Reshaping a nanobody against lysozyme

The target was a lysozyme from Pseudomonadota: MNIPIETIRQALGLLPAKMAGCRAMTMIIAIGLQESGFLARRQYGNGPARGFWQFERDGGVKGVMEHPATTSYAAAICLQRGVPFQRSKVWAALETDDVLAVVFARLLLWSDPKPLPALTEQSAAWSLYARTWRPGKPHPEKWPECHANALSALA

The starting binder was a 118-residue nanobody: QVQLQESGGGLVQAGGSLRLSCAASGYIVSKRFTGWYRQAPGKEREFVAAITSRGITVYADSVKGRFTISRDNAKNTVYLQMNSLKPEDTAVYYCAAKNRRSLRWSYWGQGTQVTVSS

The site joined the two ends of the target chain. The nanobody's CDR1 and CDR2 loops and part of its framework lay against the target's largely helical end, from Pro144 to Ala155. CDR3 touched this stretch too, and reached across to target Met1, Asn2, Ile3 and Phe38. Nanobody residues are numbered sequentially along the chain.

All structures and effects on binding described here were computed, not measured. Each mutant was built on the best design so far, called the working design, and compared with it.

1. The first mutant combined p.Lys98Ser and p.Arg100Tyr in CDR3. Lys98 had hydrogen-bonded to target Asn149, while Arg100 had rested against target Ser152 and Ala155, with hydrogen bonds to both. The mutant was predicted to bind far more weakly. No reliable binding arrangement emerged, so the effects of shortening one side chain and making the other aromatic could not be traced.

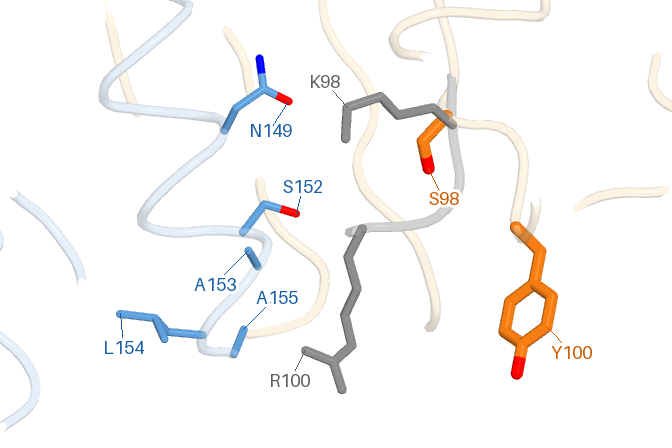
Binder p.Lys98Ser and p.Arg100Tyr overlaid on the earlier pose near target Asn149, Ser152 and Ala155, with old side chains gray, new ones orange and target residues blue. The close-ups each come from a single predicted structure, whose polar contacts are dashed; the text goes by what most predictions agree on, which may be fewer bonds.

2. Histidine entered CDR2 and CDR3 through p.Thr52His and p.Trp105His. Thr52 had sat against target Leu151 and Ser152, and Trp105 had donated a hydrogen bond to target Glu145. Expected affinity fell sharply, and the nanobody's placement became uncertain. A ring may have been too bulky at position 52, or too short in reach at 105.

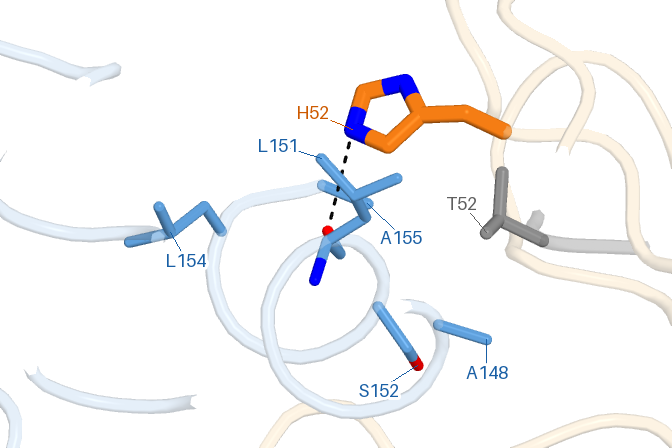
Binder p.Thr52His beside target Ala148, Leu151 and Ser152.

3. The substitutions p.Thr52Leu and p.Arg100Met replaced the threonine beside target Leu151 and the arginine that bonded to the backbone of target Ala155. Together they were expected to reduce affinity greatly. There was no dependable model to inspect, but neither new side chain could donate a hydrogen bond, which may have mattered.

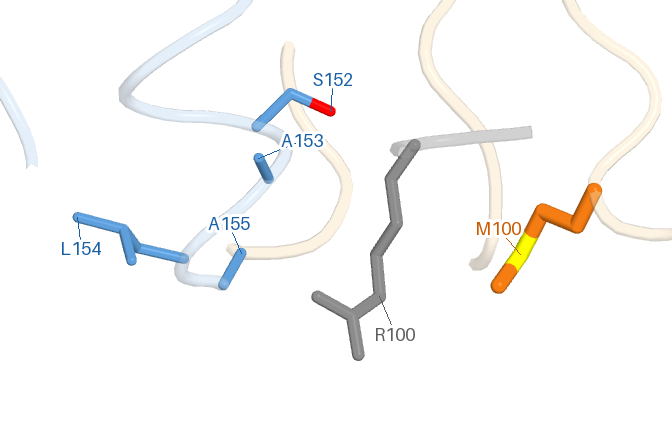
Binder p.Arg100Met overlaid on the earlier pose near target Ser152 and Ala155.

4. Neighbors in CDR3 changed with p.Arg100Ile and p.Arg101His. Arg100 had held the target's C-terminal end. Arg101 had bridged the site, pairing backbones with target Ile3 and touching Ile5 and Ala153, albeit near the like charge of target Arg9. Much weaker binding was predicted, with no settled pose. Any relief of charge repulsion was apparently outweighed by other losses.

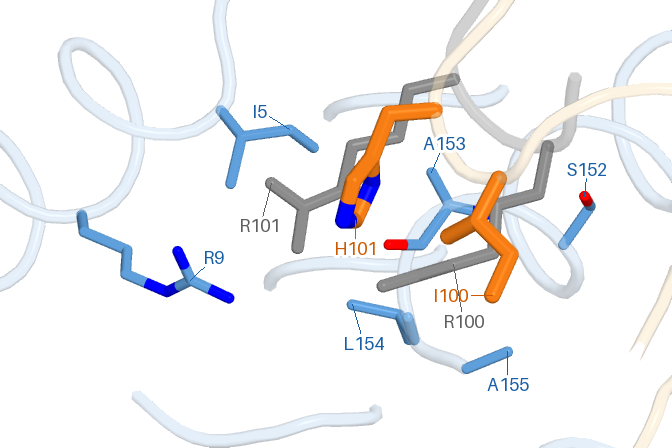
Binder p.Arg100Ile and p.Arg101His with target Ile5, Arg9, Ala153 and Ala155.

5. Next, p.Thr52Ala trimmed the side chain lying on target Leu151 and Ser152, while p.Arg100Leu removed the positive charge beside target Ala155. This mutant was predicted to bind far more weakly and could not be placed reliably. Every mutant with an uncharged residue 100 had fared similarly, suggesting a need for a long, basic side chain, though each carried a second substitution.

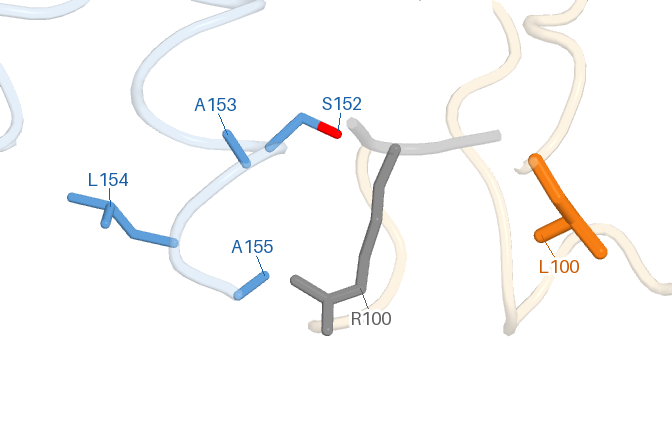
Binder p.Arg100Leu overlaid on the earlier pose beside target Ser152 through Ala155.

6. A single CDR2 substitution, p.Arg54Asn, replaced an arginine that leaned on target Ala155. It was expected to enhance affinity greatly, and the mutant became the working design. Asn54 touched the same alanine, so its contacts did not explain the gain. Perhaps a short, neutral side chain was easier to accommodate near the positively charged CDR3.

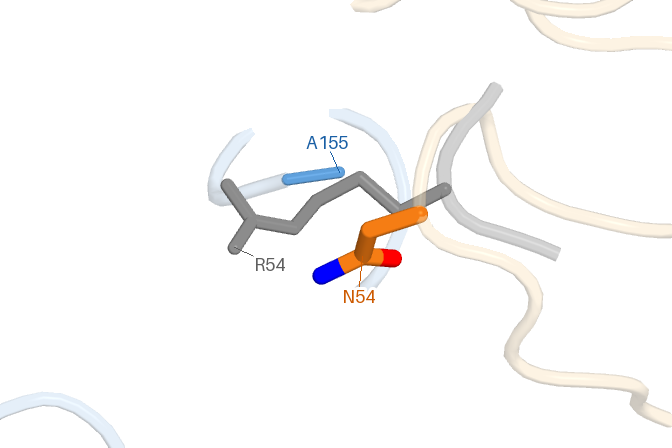
Binder p.Arg54Asn next to target Ala155.

7. In CDR3, p.Leu103Ile moved a branch within the side chain. Leu103 had paired backbones with target Met1 and nestled against Met1, Asn2, Ile3 and Phe38. Predicted affinity dropped steeply. Ile103 kept the N-terminal contacts but no longer reached Phe38, which may have been costly in this setting, even though binder Trp105 regained its hydrogen bond to target Glu145.

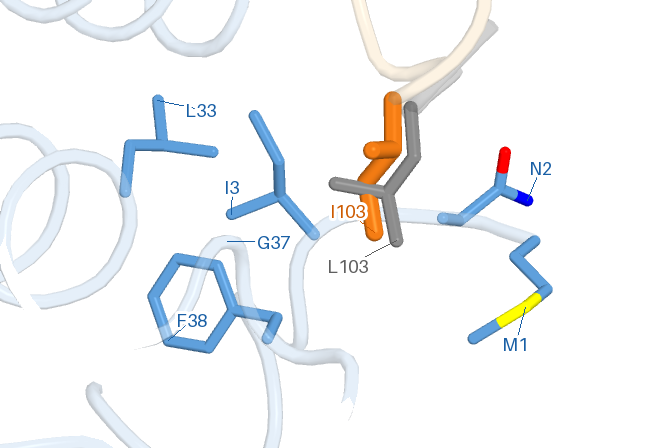
Binder p.Leu103Ile among target Met1, Ile3, Leu33 and Phe38.

8. This mutant paired p.Arg100Lys with p.Ser102Ala. In the working design, Arg100 had hydrogen-bonded to target Ser152, Ala153 and Ala155, whereas Ser102 had only grazed target Met1, Asn2 and Asn149. The mutant was predicted to bind more tightly, and both substitutions were kept. Lys100 retained the bonds to Ser152 and Ala155 and lay against Ala155, but lost the bonding to Ala153. Ala102 remained peripheral. Lysine plausibly preserved a useful positive charge, although the contacts did not reveal which substitution helped.

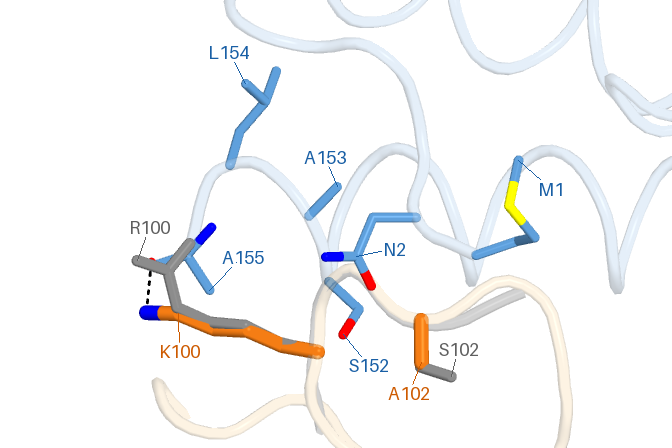
Binder p.Arg100Lys and p.Ser102Ala with target Met1, Asn2, Ser152 and Ala155.

9. Flexible methionines came in with p.Phe33Met and p.Leu103Met. Phe33, in CDR1, had covered target Ala148, Asn149 and Ser152, and Leu103 had lain between the target's N-terminus and Phe38. The pair was expected to reduce affinity. Met103 kept leucine's partners, while Met33 lost Asn149. That loss, or the cost of ordering flexible side chains, could have been responsible.

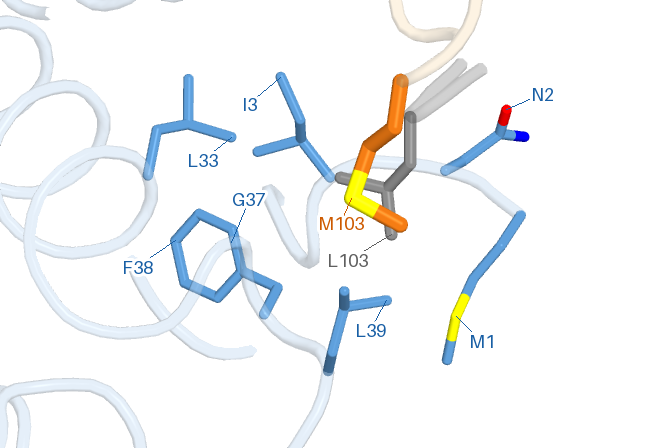
Binder p.Leu103Met near target Met1, Ile3 and Phe38.

10. Within CDR2, p.Thr52Pro and p.Val58Leu altered residues facing the target helix. Thr52 had touched target Leu151 and Ser152, and Val58 had touched target Pro144 and Ala148. The prediction was for far weaker binding, without a trustworthy complex. Proline might have distorted the loop, or the longer leucine might have crowded the helix.

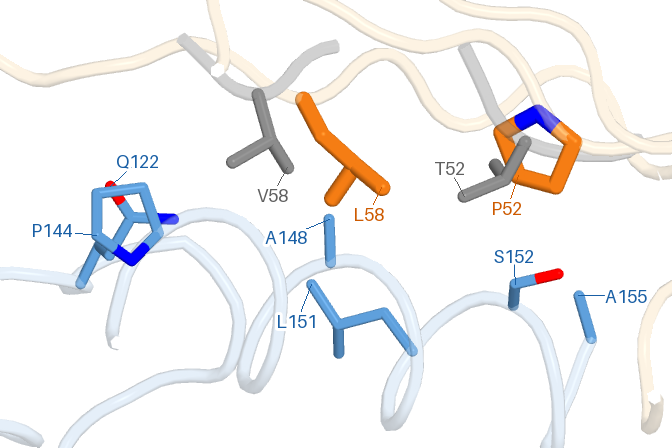
Binder p.Thr52Pro and p.Val58Leu along target Pro144, Ala148, Leu151 and Ser152.

11. Here p.Val58Leu was combined with p.Asn54Leu, changing the valine against target Pro144 and Ala148 and the asparagine against target Ala155. A large loss of affinity was expected, and no clear binding mode was found. The shared substitution cast suspicion on Leu58, but it was never tested alone.

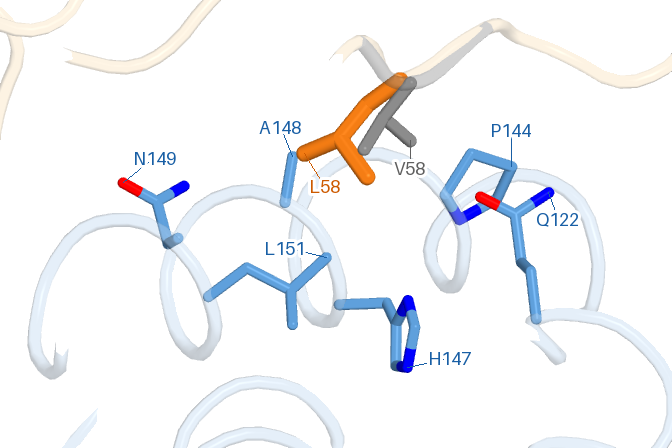
Binder p.Val58Leu overlaid on the earlier pose near target Pro144 and Ala148.

12. The CDR2 substitutions p.Ala50Gly and p.Tyr59His followed. Ala50 had just brushed target Ala148, and Tyr59 had used its backbone to hydrogen-bond to target Gln122. Predicted binding was essentially unchanged, so the working design stayed as it was. Gly50 made no lasting contact and His59 kept the backbone bond, suggesting that little of importance had been removed.

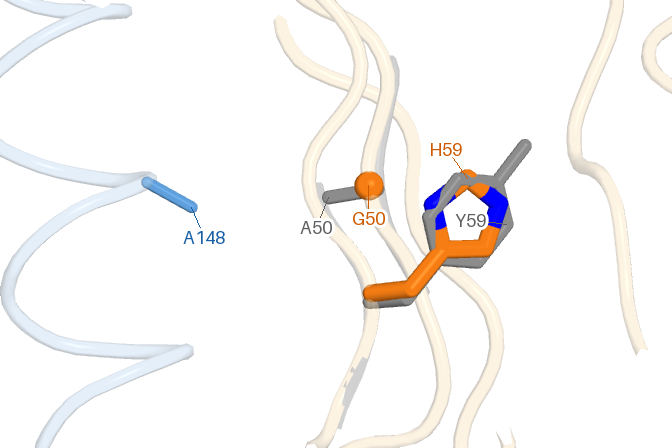
Binder p.Ala50Gly and p.Tyr59His with target Ala148.

13. With p.Phe33Leu and p.Leu103Phe, an aromatic ring left the position over target Ala148, Asn149 and Ser152, and another replaced the leucine beside target Met1, Asn2, Ile3 and Phe38. The swap was expected to reduce affinity sharply. Phe103 touched only Met1 and lost its backbone bond, as though the ring did not fit. Leu33 lost Ala148, and binder Arg101 lost its bond to target Ala153, although binder Ile56 picked up target Leu151.

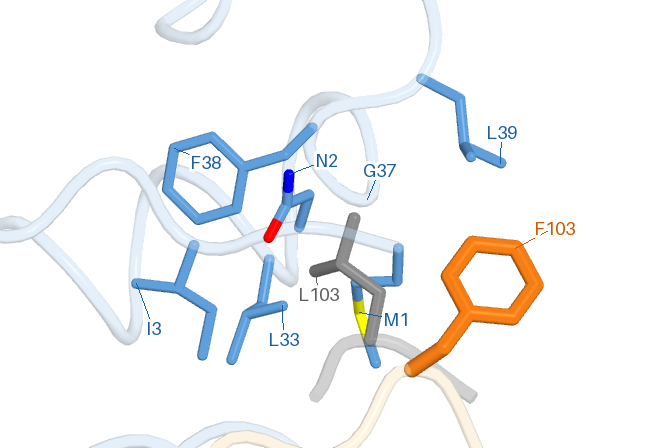
Binder p.Leu103Phe with target Met1, Asn2, Ile3 and Phe38.

14. This mutant carried p.Phe33His and p.Arg101Tyr. Phe33 had lain on the target helix, while Arg101 had linked target Ile3 and Ile5 with Ala153. It was predicted to bind much more weakly, and its orientation was unresolved. Both mutants with a ring at position 101 had now fared poorly, hinting that arginine's reach mattered, though neither isolated that change.

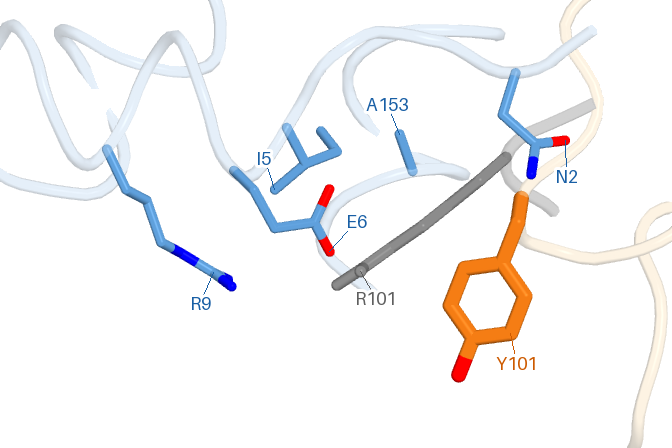
Binder p.Arg101Tyr overlaid on the earlier pose near target Ile5, Glu6, Arg9 and Ala153.

15. In CDR2, p.Ser53Gln lengthened a residue that had scarcely met target Ala155, and p.Tyr59Lys replaced the residue whose backbone bonded to target Gln122. Computed affinity declined markedly. Gln53 gained a hydrogen bond to target Ser152, but binder Lys100 lost its own, possibly through competition. Lys59 also lost the Gln122 bond, and binder Asn54 no longer rested on Ala155.

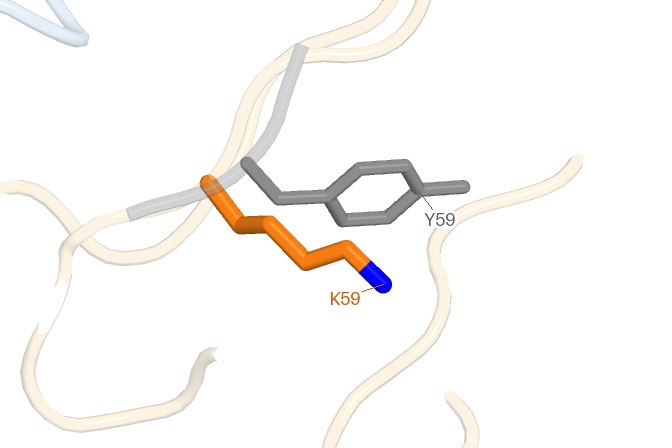
Binder p.Tyr59Lys, with no target residue near enough to be drawn.

16. The substitutions p.Phe33Thr and p.Leu103Ile replaced the ring over target Ala148, Asn149 and Ser152 and the leucine between the target's N-terminus and Phe38. The mutant was predicted to bind more tightly and became the working design. Thr33 hydrogen-bonded to Ser152, and Ile103 kept all of leucine's contacts while adding target Leu33. Binder Phe47 and Ile56 gained contact with target Ala148 and Leu151, respectively. Binder Lys98 traded its hydrogen bond to Asn149 for packing, and Arg101 lost its bond to target Ala153. Because p.Leu103Ile alone had fared badly in an earlier background, its effect seemed to depend on context. The smaller Thr33 may have let the nanobody settle differently.

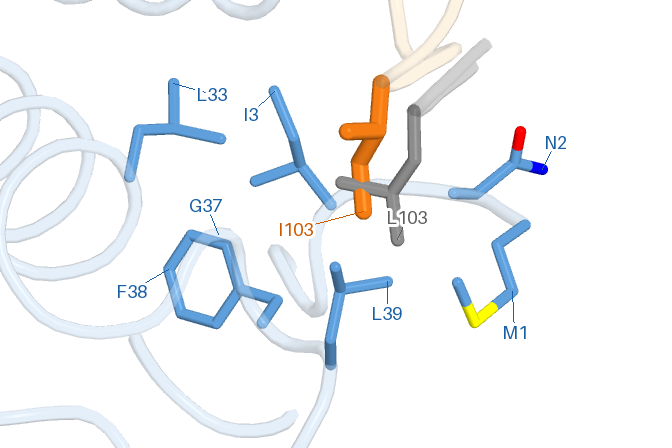
Binder p.Leu103Ile beside target Met1, Ile3, Leu33 and Phe38.

That mutant was the best design overall, and it was predicted to bind far more tightly than the starting nanobody. It carried p.Phe33Thr, p.Arg54Asn, p.Arg100Lys, p.Ser102Ala and p.Leu103Ile.

Its sequence was: QVQLQESGGGLVQAGGSLRLSCAASGYIVSKRTTGWYRQAPGKEREFVAAITSNGITVYADSVKGRFTISRDNAKNTVYLQMNSLKPEDTAVYYCAAKNKRAIRWSYWGQGTQVTVSS

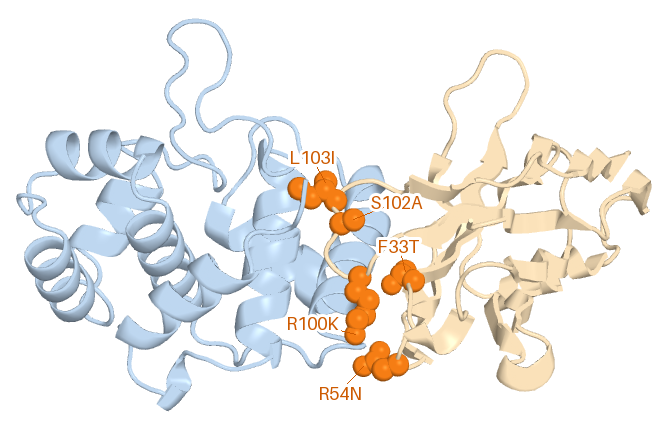
The final complex, with the target pale blue, the binder pale orange and side chains that differ from the start shown as orange spheres.

The predictions favored a binder that held both ends of this lysozyme's chain. Along the target helix, binder Tyr37 and Trp105 donated hydrogen bonds to target Glu145, while binder Phe47, Thr52, Ile56 and Val58 covered the nonpolar patch of target Pro144, Ala148 and Leu151. Near target Ala155, asparagine was preferred to arginine at binder position 54, the only gain traced to a single substitution. A long, basic side chain suited position 100, with lysine favored alongside Ala102.

At the target's N-terminus, the favored design paired the backbones of binder Arg101 and Ile103 with target Ile3 and Met1. Position 103 did best with a branched aliphatic side chain that reached target Phe38, and isoleucine did so in the company of a small, hydrogen-bonding Thr33. The predictions argued against rings at binder positions 101 and 103, uncharged residues at 100, leucine at 58, replacing Thr52, and combining Gln53 with Lys59. Those cautions all came from paired substitutions, so they applied more firmly to the combinations than to any one residue.